Engineer: What surface does this nanobody cover on its target, a DUF4351 domain-containing protein from Aphanizomenon?

The target sequence is: MKKSLKKDYNKENKGDCNRGLQQGLQQGEQQGESVLVLRQLTKRFGEIEFSMREKIKKLPTTELEILGESLLDFSQIQDLIDWLAVH

The starting binder is: QVQLVETGGGLVQPGGSLKLSCAASGSISSFLAVGWYRQAPGKQRELVATMFRSGPIISEDSVKGRFTISRDNAKNTVYLQMNSLKPEDTAVYYCNAEANDGRGAQYWGQGTQVTVSS

Backbone model:
């Protein structure tokens, strides 16, 4: 009974754990990319305005990677504002 | 010391519309940014839309095309026109203003409940 129940629990946990691990890795990648992009923007322009930080935190990784490339061409904070307004 | 008061929330069916208002006790033209955030039960507060003094509007992807932020500087009022409402738009909606003082001071309203339900 315990061995069979533990096996069933482990099978369900393994499947749930794999979904949780995949979600955690995706969230970690997105969070890591957003943190890095925000650090780079902050070094270049100083403290980033609250709503811009909140928007960047929610960007999918595809957009964060485009922003990460685009910010190399930004010359002023208005460039970031304009970029976020169209993305 | 700035006070923000939201009005216009309520119960609406899916596909319906609401217009939120946020009256400020001071001049809204002096803020760096004014906008709307929302918080659904059990979720973190998230950006809905913000309007910068310089003109650009930043908004959450899920509301683009459905929600429109606007302002009337003479009335010191910010608006959020919400169209094509969905159940996932159910939340408390907060008005926010960020000072243009280099310190990033923020002012928040008390919120207005929007419920989208059949």

Analyst: It covers two helical stretches and neighbouring loop residues, a mix of hydrophobic and polar side chains. The binder's CDR2 lies against target S51, M52, K55, Q78, I81, L84 and A85, while CDR1, CDR3 and part of the framework meet target E49 and F50. Numbering is sequential along each chain, with no antibody scheme. Every structure here, and every gain or loss, is a computed estimate rather than a measurement. Each step is compared with the reference, the best design so far.

Engineer: The first step changes the binder in two places, F52R in CDR2 and Q106Y in CDR3. What happens?

Analyst: A large predicted loss. In the reference, F52 rests against target E49, M52 and I81, and Q106 against target F50. The variant cannot be placed reliably, so its contacts are unknown. A charge beside methionine and isoleucine may be costly, but this step doesn't separate the changes.

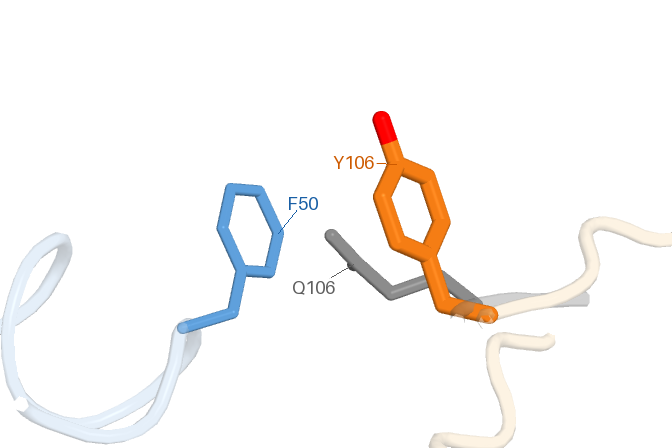
Q106Y overlaid on the earlier pose near target F50, with the old side chain gray, the new one orange and the target blue. These views use one predicted model apiece and draw its polar contacts as dashes; the text goes by what most predictions agree on, which may be fewer bonds.

Engineer: What about I58R, in CDR2?

Analyst: Computed binding goes down sharply. I58 lies against target K55, L84 and A85, and the arginine variant has no dependable pose. It probably spoils a nonpolar fit while bringing positive charge near the lysine.

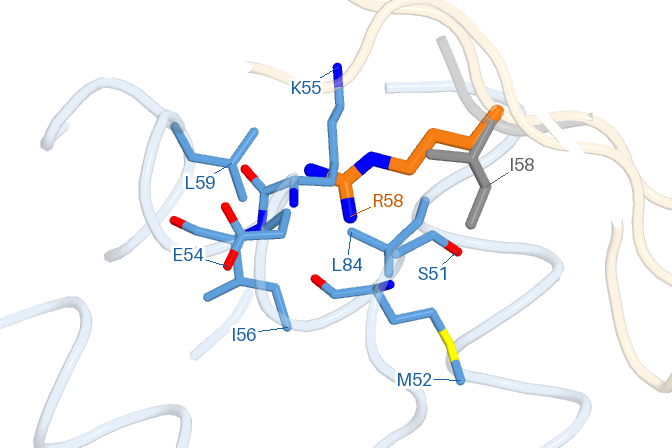
I58R overlaid on the earlier pose, with target residues including M52, K55 and L84.

Engineer: And I58W?

Analyst: That is also expected to reduce affinity greatly, and its placement is uncertain. Tryptophan is hydrophobic, so charge alone can't explain both results. The space by target L84 and A85 seems to suit something of isoleucine's size and shape.

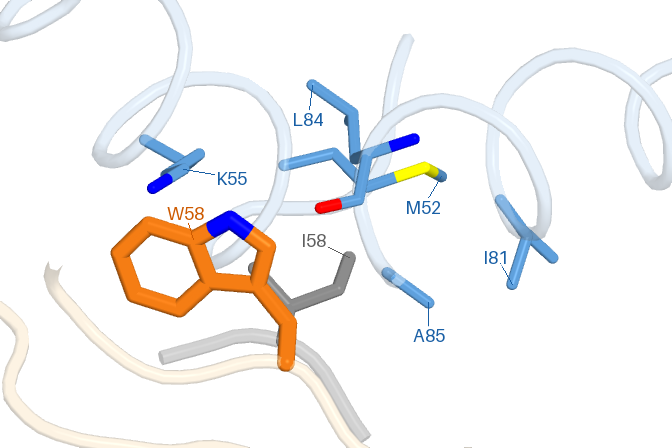
I58W overlaid on the earlier pose among target M52, K55, I81, L84 and A85.

Engineer: How does L32R, in CDR1, fare?

Analyst: It is far less likely to bind, by the model. Leucine touches target E49, so arginine might seem to offer a salt bridge, but no trustworthy complex emerges. The longer side chain may lack room.

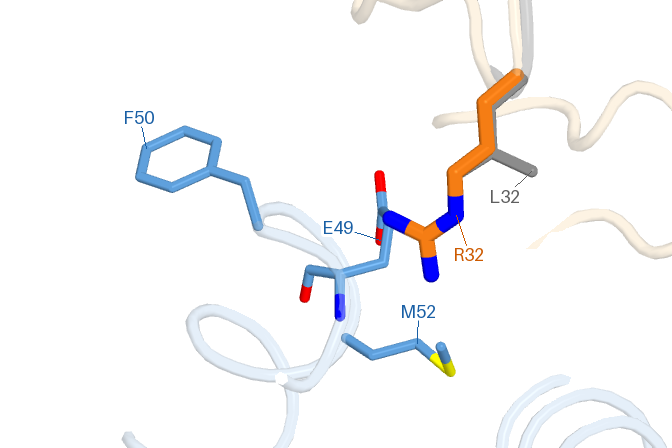
L32R overlaid on the earlier pose beside target E49, F50 and M52.

Engineer: What does L32S do?

Analyst: It gives a predicted gain and becomes the reference. Serine hydrogen-bonds to target E49, where leucine only made contact. Binder E98 gains packing against target F50 and hydrogen bonds to the backbone and side chain of target S51, though binder F52 and E98 lose their packing against E49. A small hydroxyl group plausibly suits the carboxylate and lets its neighbours settle.

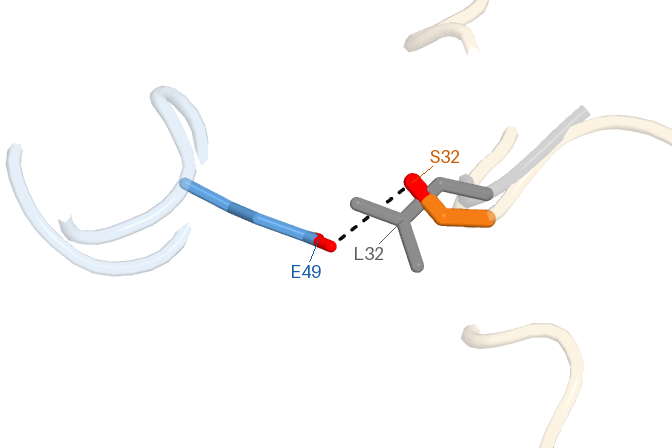
L32S beside target E49.

Engineer: Next come I57V in CDR2 and D101T in CDR3, together.

Analyst: The pair is predicted to strengthen binding, and both are carried forward. Position 57 only grazes target A85 before and after, and position 101 has no lasting contact either way. Binder E98 regains its packing against target E49, but the contacts don't really explain the gain or show which change matters.

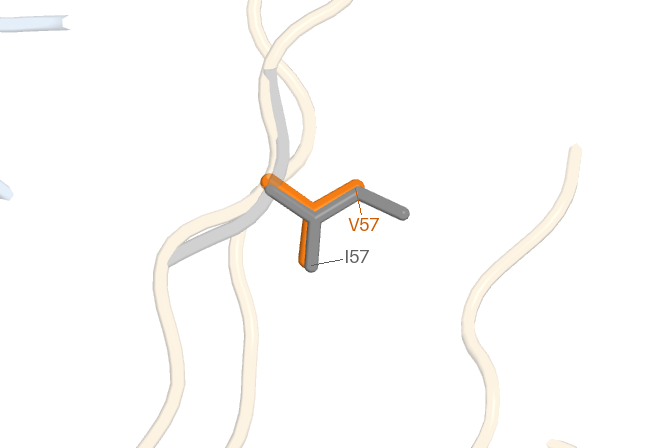
I57V, with no target residue near enough to draw.

Engineer: What about Q106E?

Analyst: Computed binding goes down. Glutamate lies against target F50 just as glutamine does, so no lost contact accounts for it. A negative charge may be less comfortable than a neutral amide beside that ring.

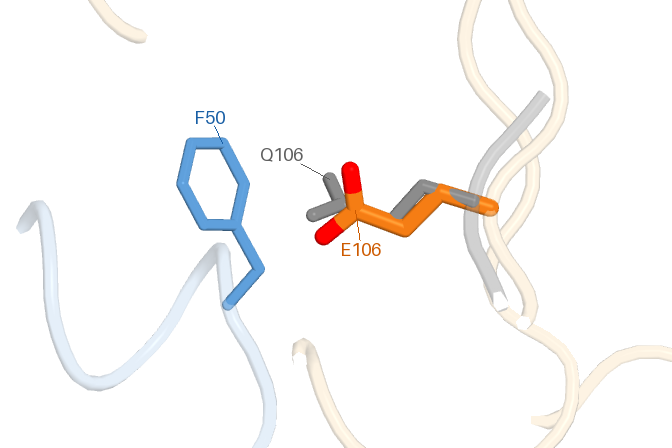
Q106E beside target F50.

Engineer: And T50Y, in the binder's CDR2?

Analyst: It is predicted to weaken binding severely. Threonine sits against target S51, and with tyrosine the model finds no convincing arrangement. The ring is probably too large for that spot.

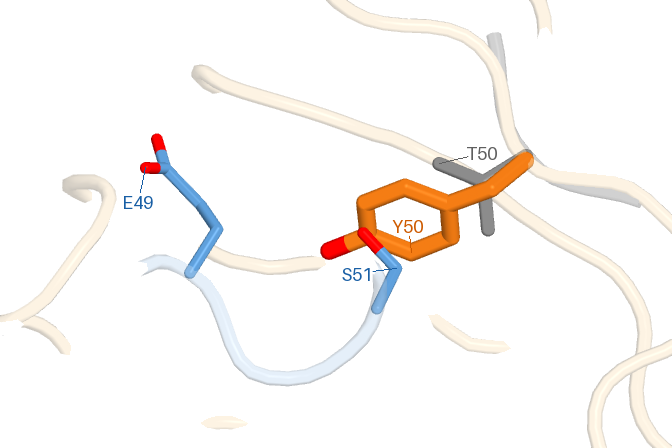
T50Y overlaid on the earlier pose near target E49 and S51.

Engineer: What follows from P56D, in the same loop?

Analyst: A large predicted loss. Aspartate keeps proline's contact with target I81 and adds a hydrogen bond to target Q78, but binder S54 loses its own bond to Q78. The new carboxylate also sits near target D82, where repulsion likely adds to the cost.

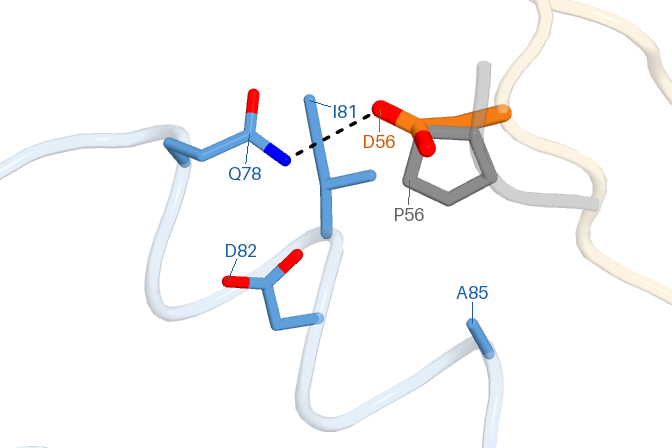
P56D with target Q78, I81, D82 and A85.

Engineer: How about S54A, also in CDR2?

Analyst: It is expected to reduce affinity. Alanine lacks the hydroxyl that bonds to target Q78 and makes no persistent contact in its place, suggesting that the bond is useful.

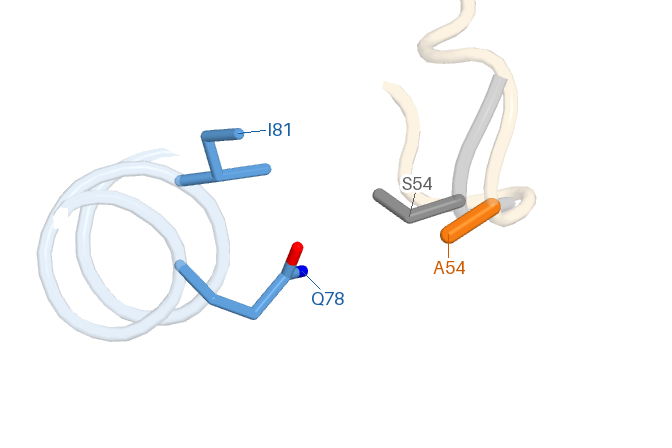
S54A near target Q78 and I81.

Engineer: What does F52K do?

Analyst: Computed binding falls steeply. In the current reference, the ring contacts target E49, M52 and I81, while the lysine variant has no reliable placement. This single change supports the idea that the patch wants a hydrophobic partner, despite the nearby acid.

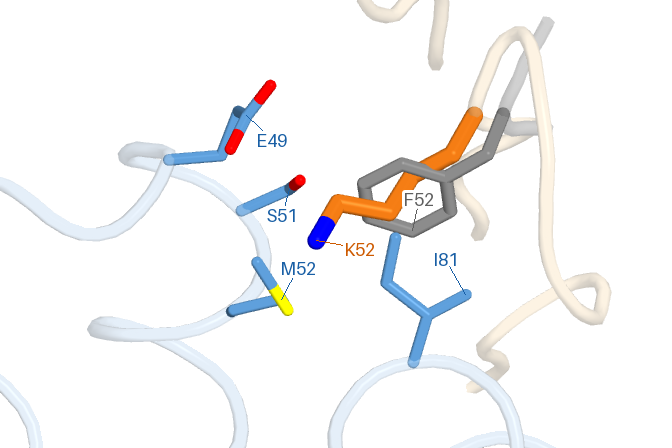
F52K overlaid on the earlier pose among target E49, S51, M52 and I81.

Engineer: And P56L?

Analyst: By the model, it is much less likely to bind. Leucine meets target A85 instead of I81. Binder S54 loses its bond to target Q78, and binder E98 its packing against target E49, which suggests that the binder sits differently.

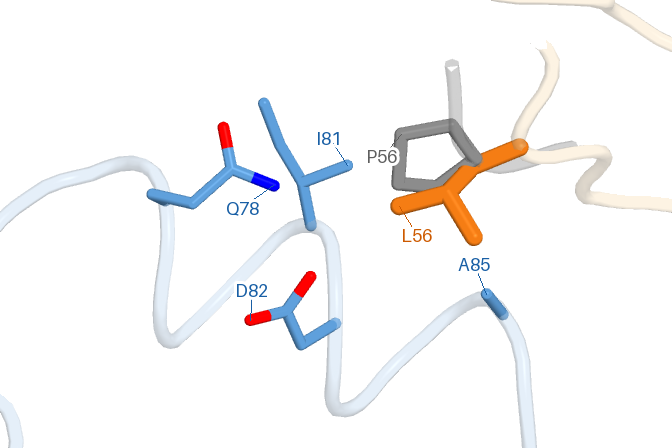
P56L with target Q78, I81, D82 and A85.

Engineer: How does P56I compare with the reference?

Analyst: It is a predicted loss, though a less severe one. Isoleucine keeps the contact with target I81, yet the same S54 and E98 contacts disappear. Every replacement tried for P56 costs the S54 bond, so proline's rigid ring may hold the loop in the shape that bond needs.

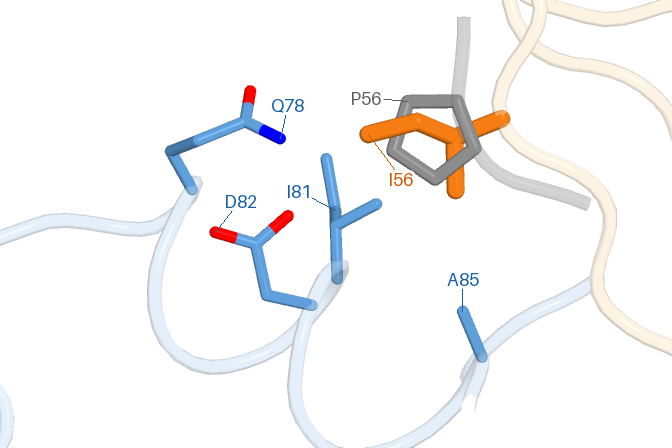
P56I with target Q78, I81, D82 and A85.

Engineer: The next step combines S32A and F52L.

Analyst: Together they are expected to reduce affinity greatly. Alanine only brushes target E49, without serine's hydrogen bond. Leucine keeps target I81 but no longer reaches E49 or M52. The bond from binder S54 to target Q78 also goes, although binder Q44 gains one to target K58. Both changes remove contacts, so neither takes the blame alone.

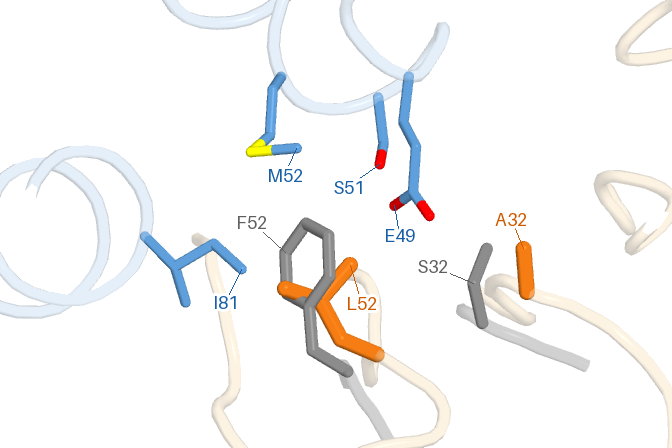
F52L and S32A with target E49, S51, M52 and I81.

Engineer: What about S54G?

Analyst: It is predicted to weaken binding. Like alanine, glycine gives up the bond to target Q78 and finds no stable substitute. The missing hydroxyl is the simplest explanation for both.

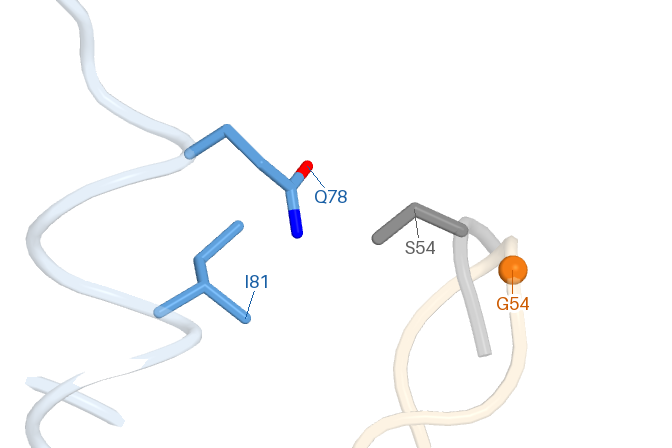
S54G near target Q78 and I81.

Engineer: And G104V, in CDR3?

Analyst: Computed binding goes up, making this the new reference. Glycine hardly reaches target E47, whereas valine rests against it and forms a backbone hydrogen bond to it. Binder N100 also joins in, bonding to the backbone of target E47 and both touching and hydrogen-bonding to target E49. Valine may stiffen the loop in a shape that fits this acidic edge.

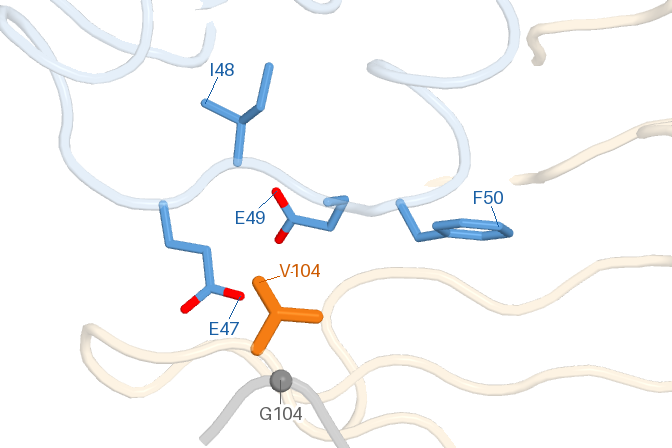
G104V beside target E47, I48, E49 and F50.

Engineer: What happens with R103Y and V104G together, in that loop?

Analyst: A large predicted loss. Position 103 only skims target E47 with either side chain. With glycine back, valine's contacts with E47 vanish, as do those of binder N100 with target E47 and E49. That mirrors the previous step, though removing a positive charge near these acids may also contribute.

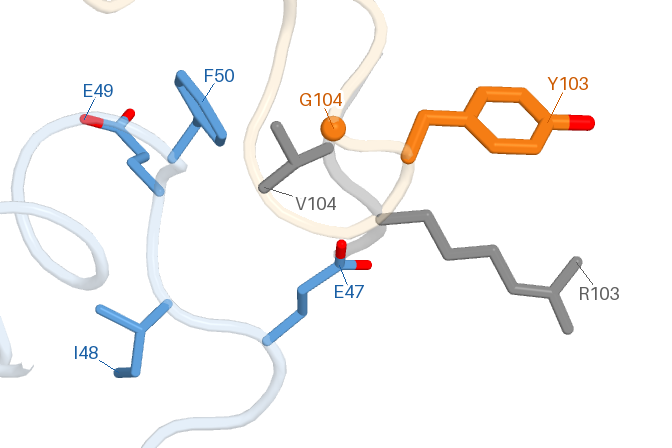
V104G and R103Y beside target E47, I48, E49 and F50.

Engineer: How does E98Y, in CDR3, fare?

Analyst: It is far less likely to bind, by the model. E98 lies against target E49 and F50, and hydrogen-bonds to the backbone of F50 and S51 and to the S51 side chain. The variant yields no credible pose, presumably because tyrosine can't reproduce that network.

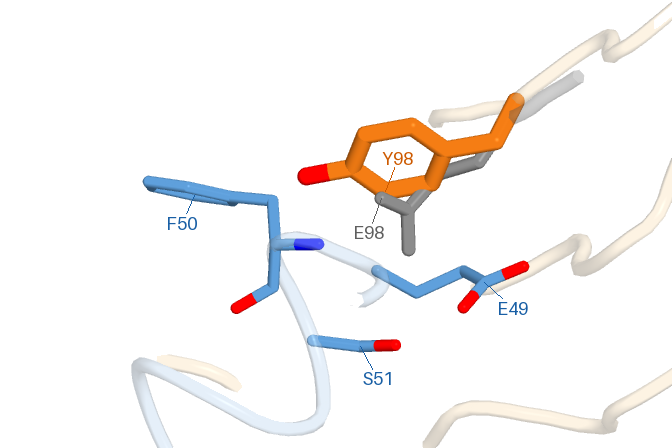
E98Y overlaid on the earlier pose near target E49, F50 and S51.

Engineer: And E98I?

Analyst: Computed binding again drops heavily, with the placement unresolved. Isoleucine is smaller than tyrosine, but its side chain can't hydrogen-bond. Both results suggest that the carboxylate's bonds to target F50 and S51 outweigh any repulsion from target E49.

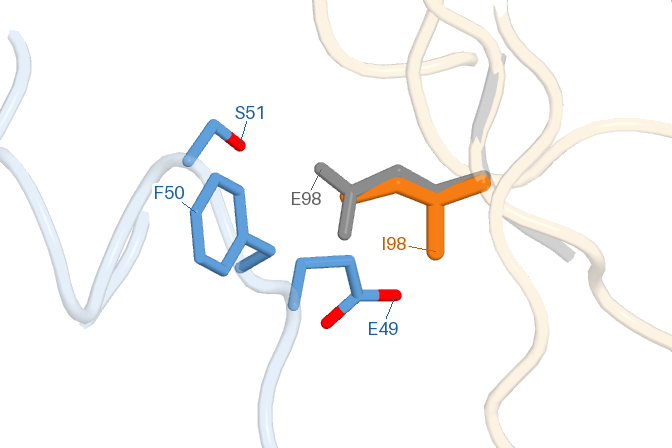
E98I overlaid on the earlier pose near target E49, F50 and S51.

Engineer: Which design is best overall?

Analyst: The one carrying L32S, I57V, D101T and G104V, a large predicted gain over the start, with a confidently modelled interface.

Its sequence is: QVQLVETGGGLVQPGGSLKLSCAASGSISSFSAVGWYRQAPGKQRELVATMFRSGPVISEDSVKGRFTISRDNAKNTVYLQMNSLKPEDTAVYYCNAEANTGRVAQYWGQGTQVTVSS

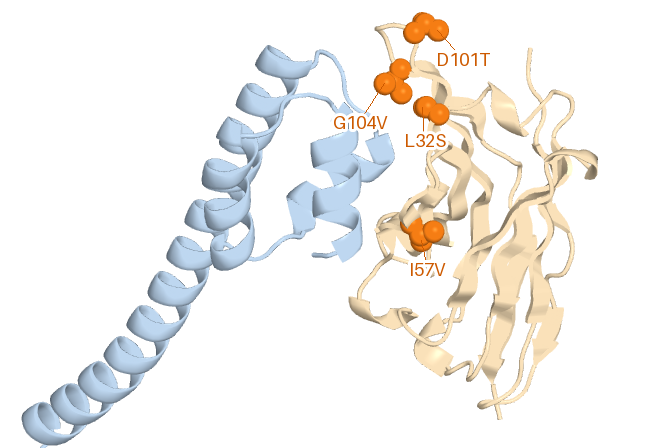
The final complex, with the target pale blue, the binder pale orange and side chains that differ from the start as orange spheres.

Engineer: So what does this target want from a binder?

Analyst: Along the target's E47 to S51 stretch, the predictions favor well-placed hydrogen bonds from the binder: a small hydroxyl at 32, a carboxylate at 98 and an amide at 100, supported by valine at 104. Over target M52, I81, L84 and A85, they favor a closely fitted CDR2, with an aromatic ring at 52, proline at 56 and isoleucine at 58. Serine at 54 serves target Q78, and a compact threonine at 50 meets target S51.

Binder Y37, W108 and a neutral Q106 surround target F50. Binder D61 and E46 form modelled salt bridges to target K55 and K58, respectively, though no step tests the framework residues. The predictions argue against bulkier side chains at binder positions 32, 50 and 58, positive charge at 52, negative charge at 56 or 106, and giving up P56, the S54 hydroxyl or the E98 carboxylate.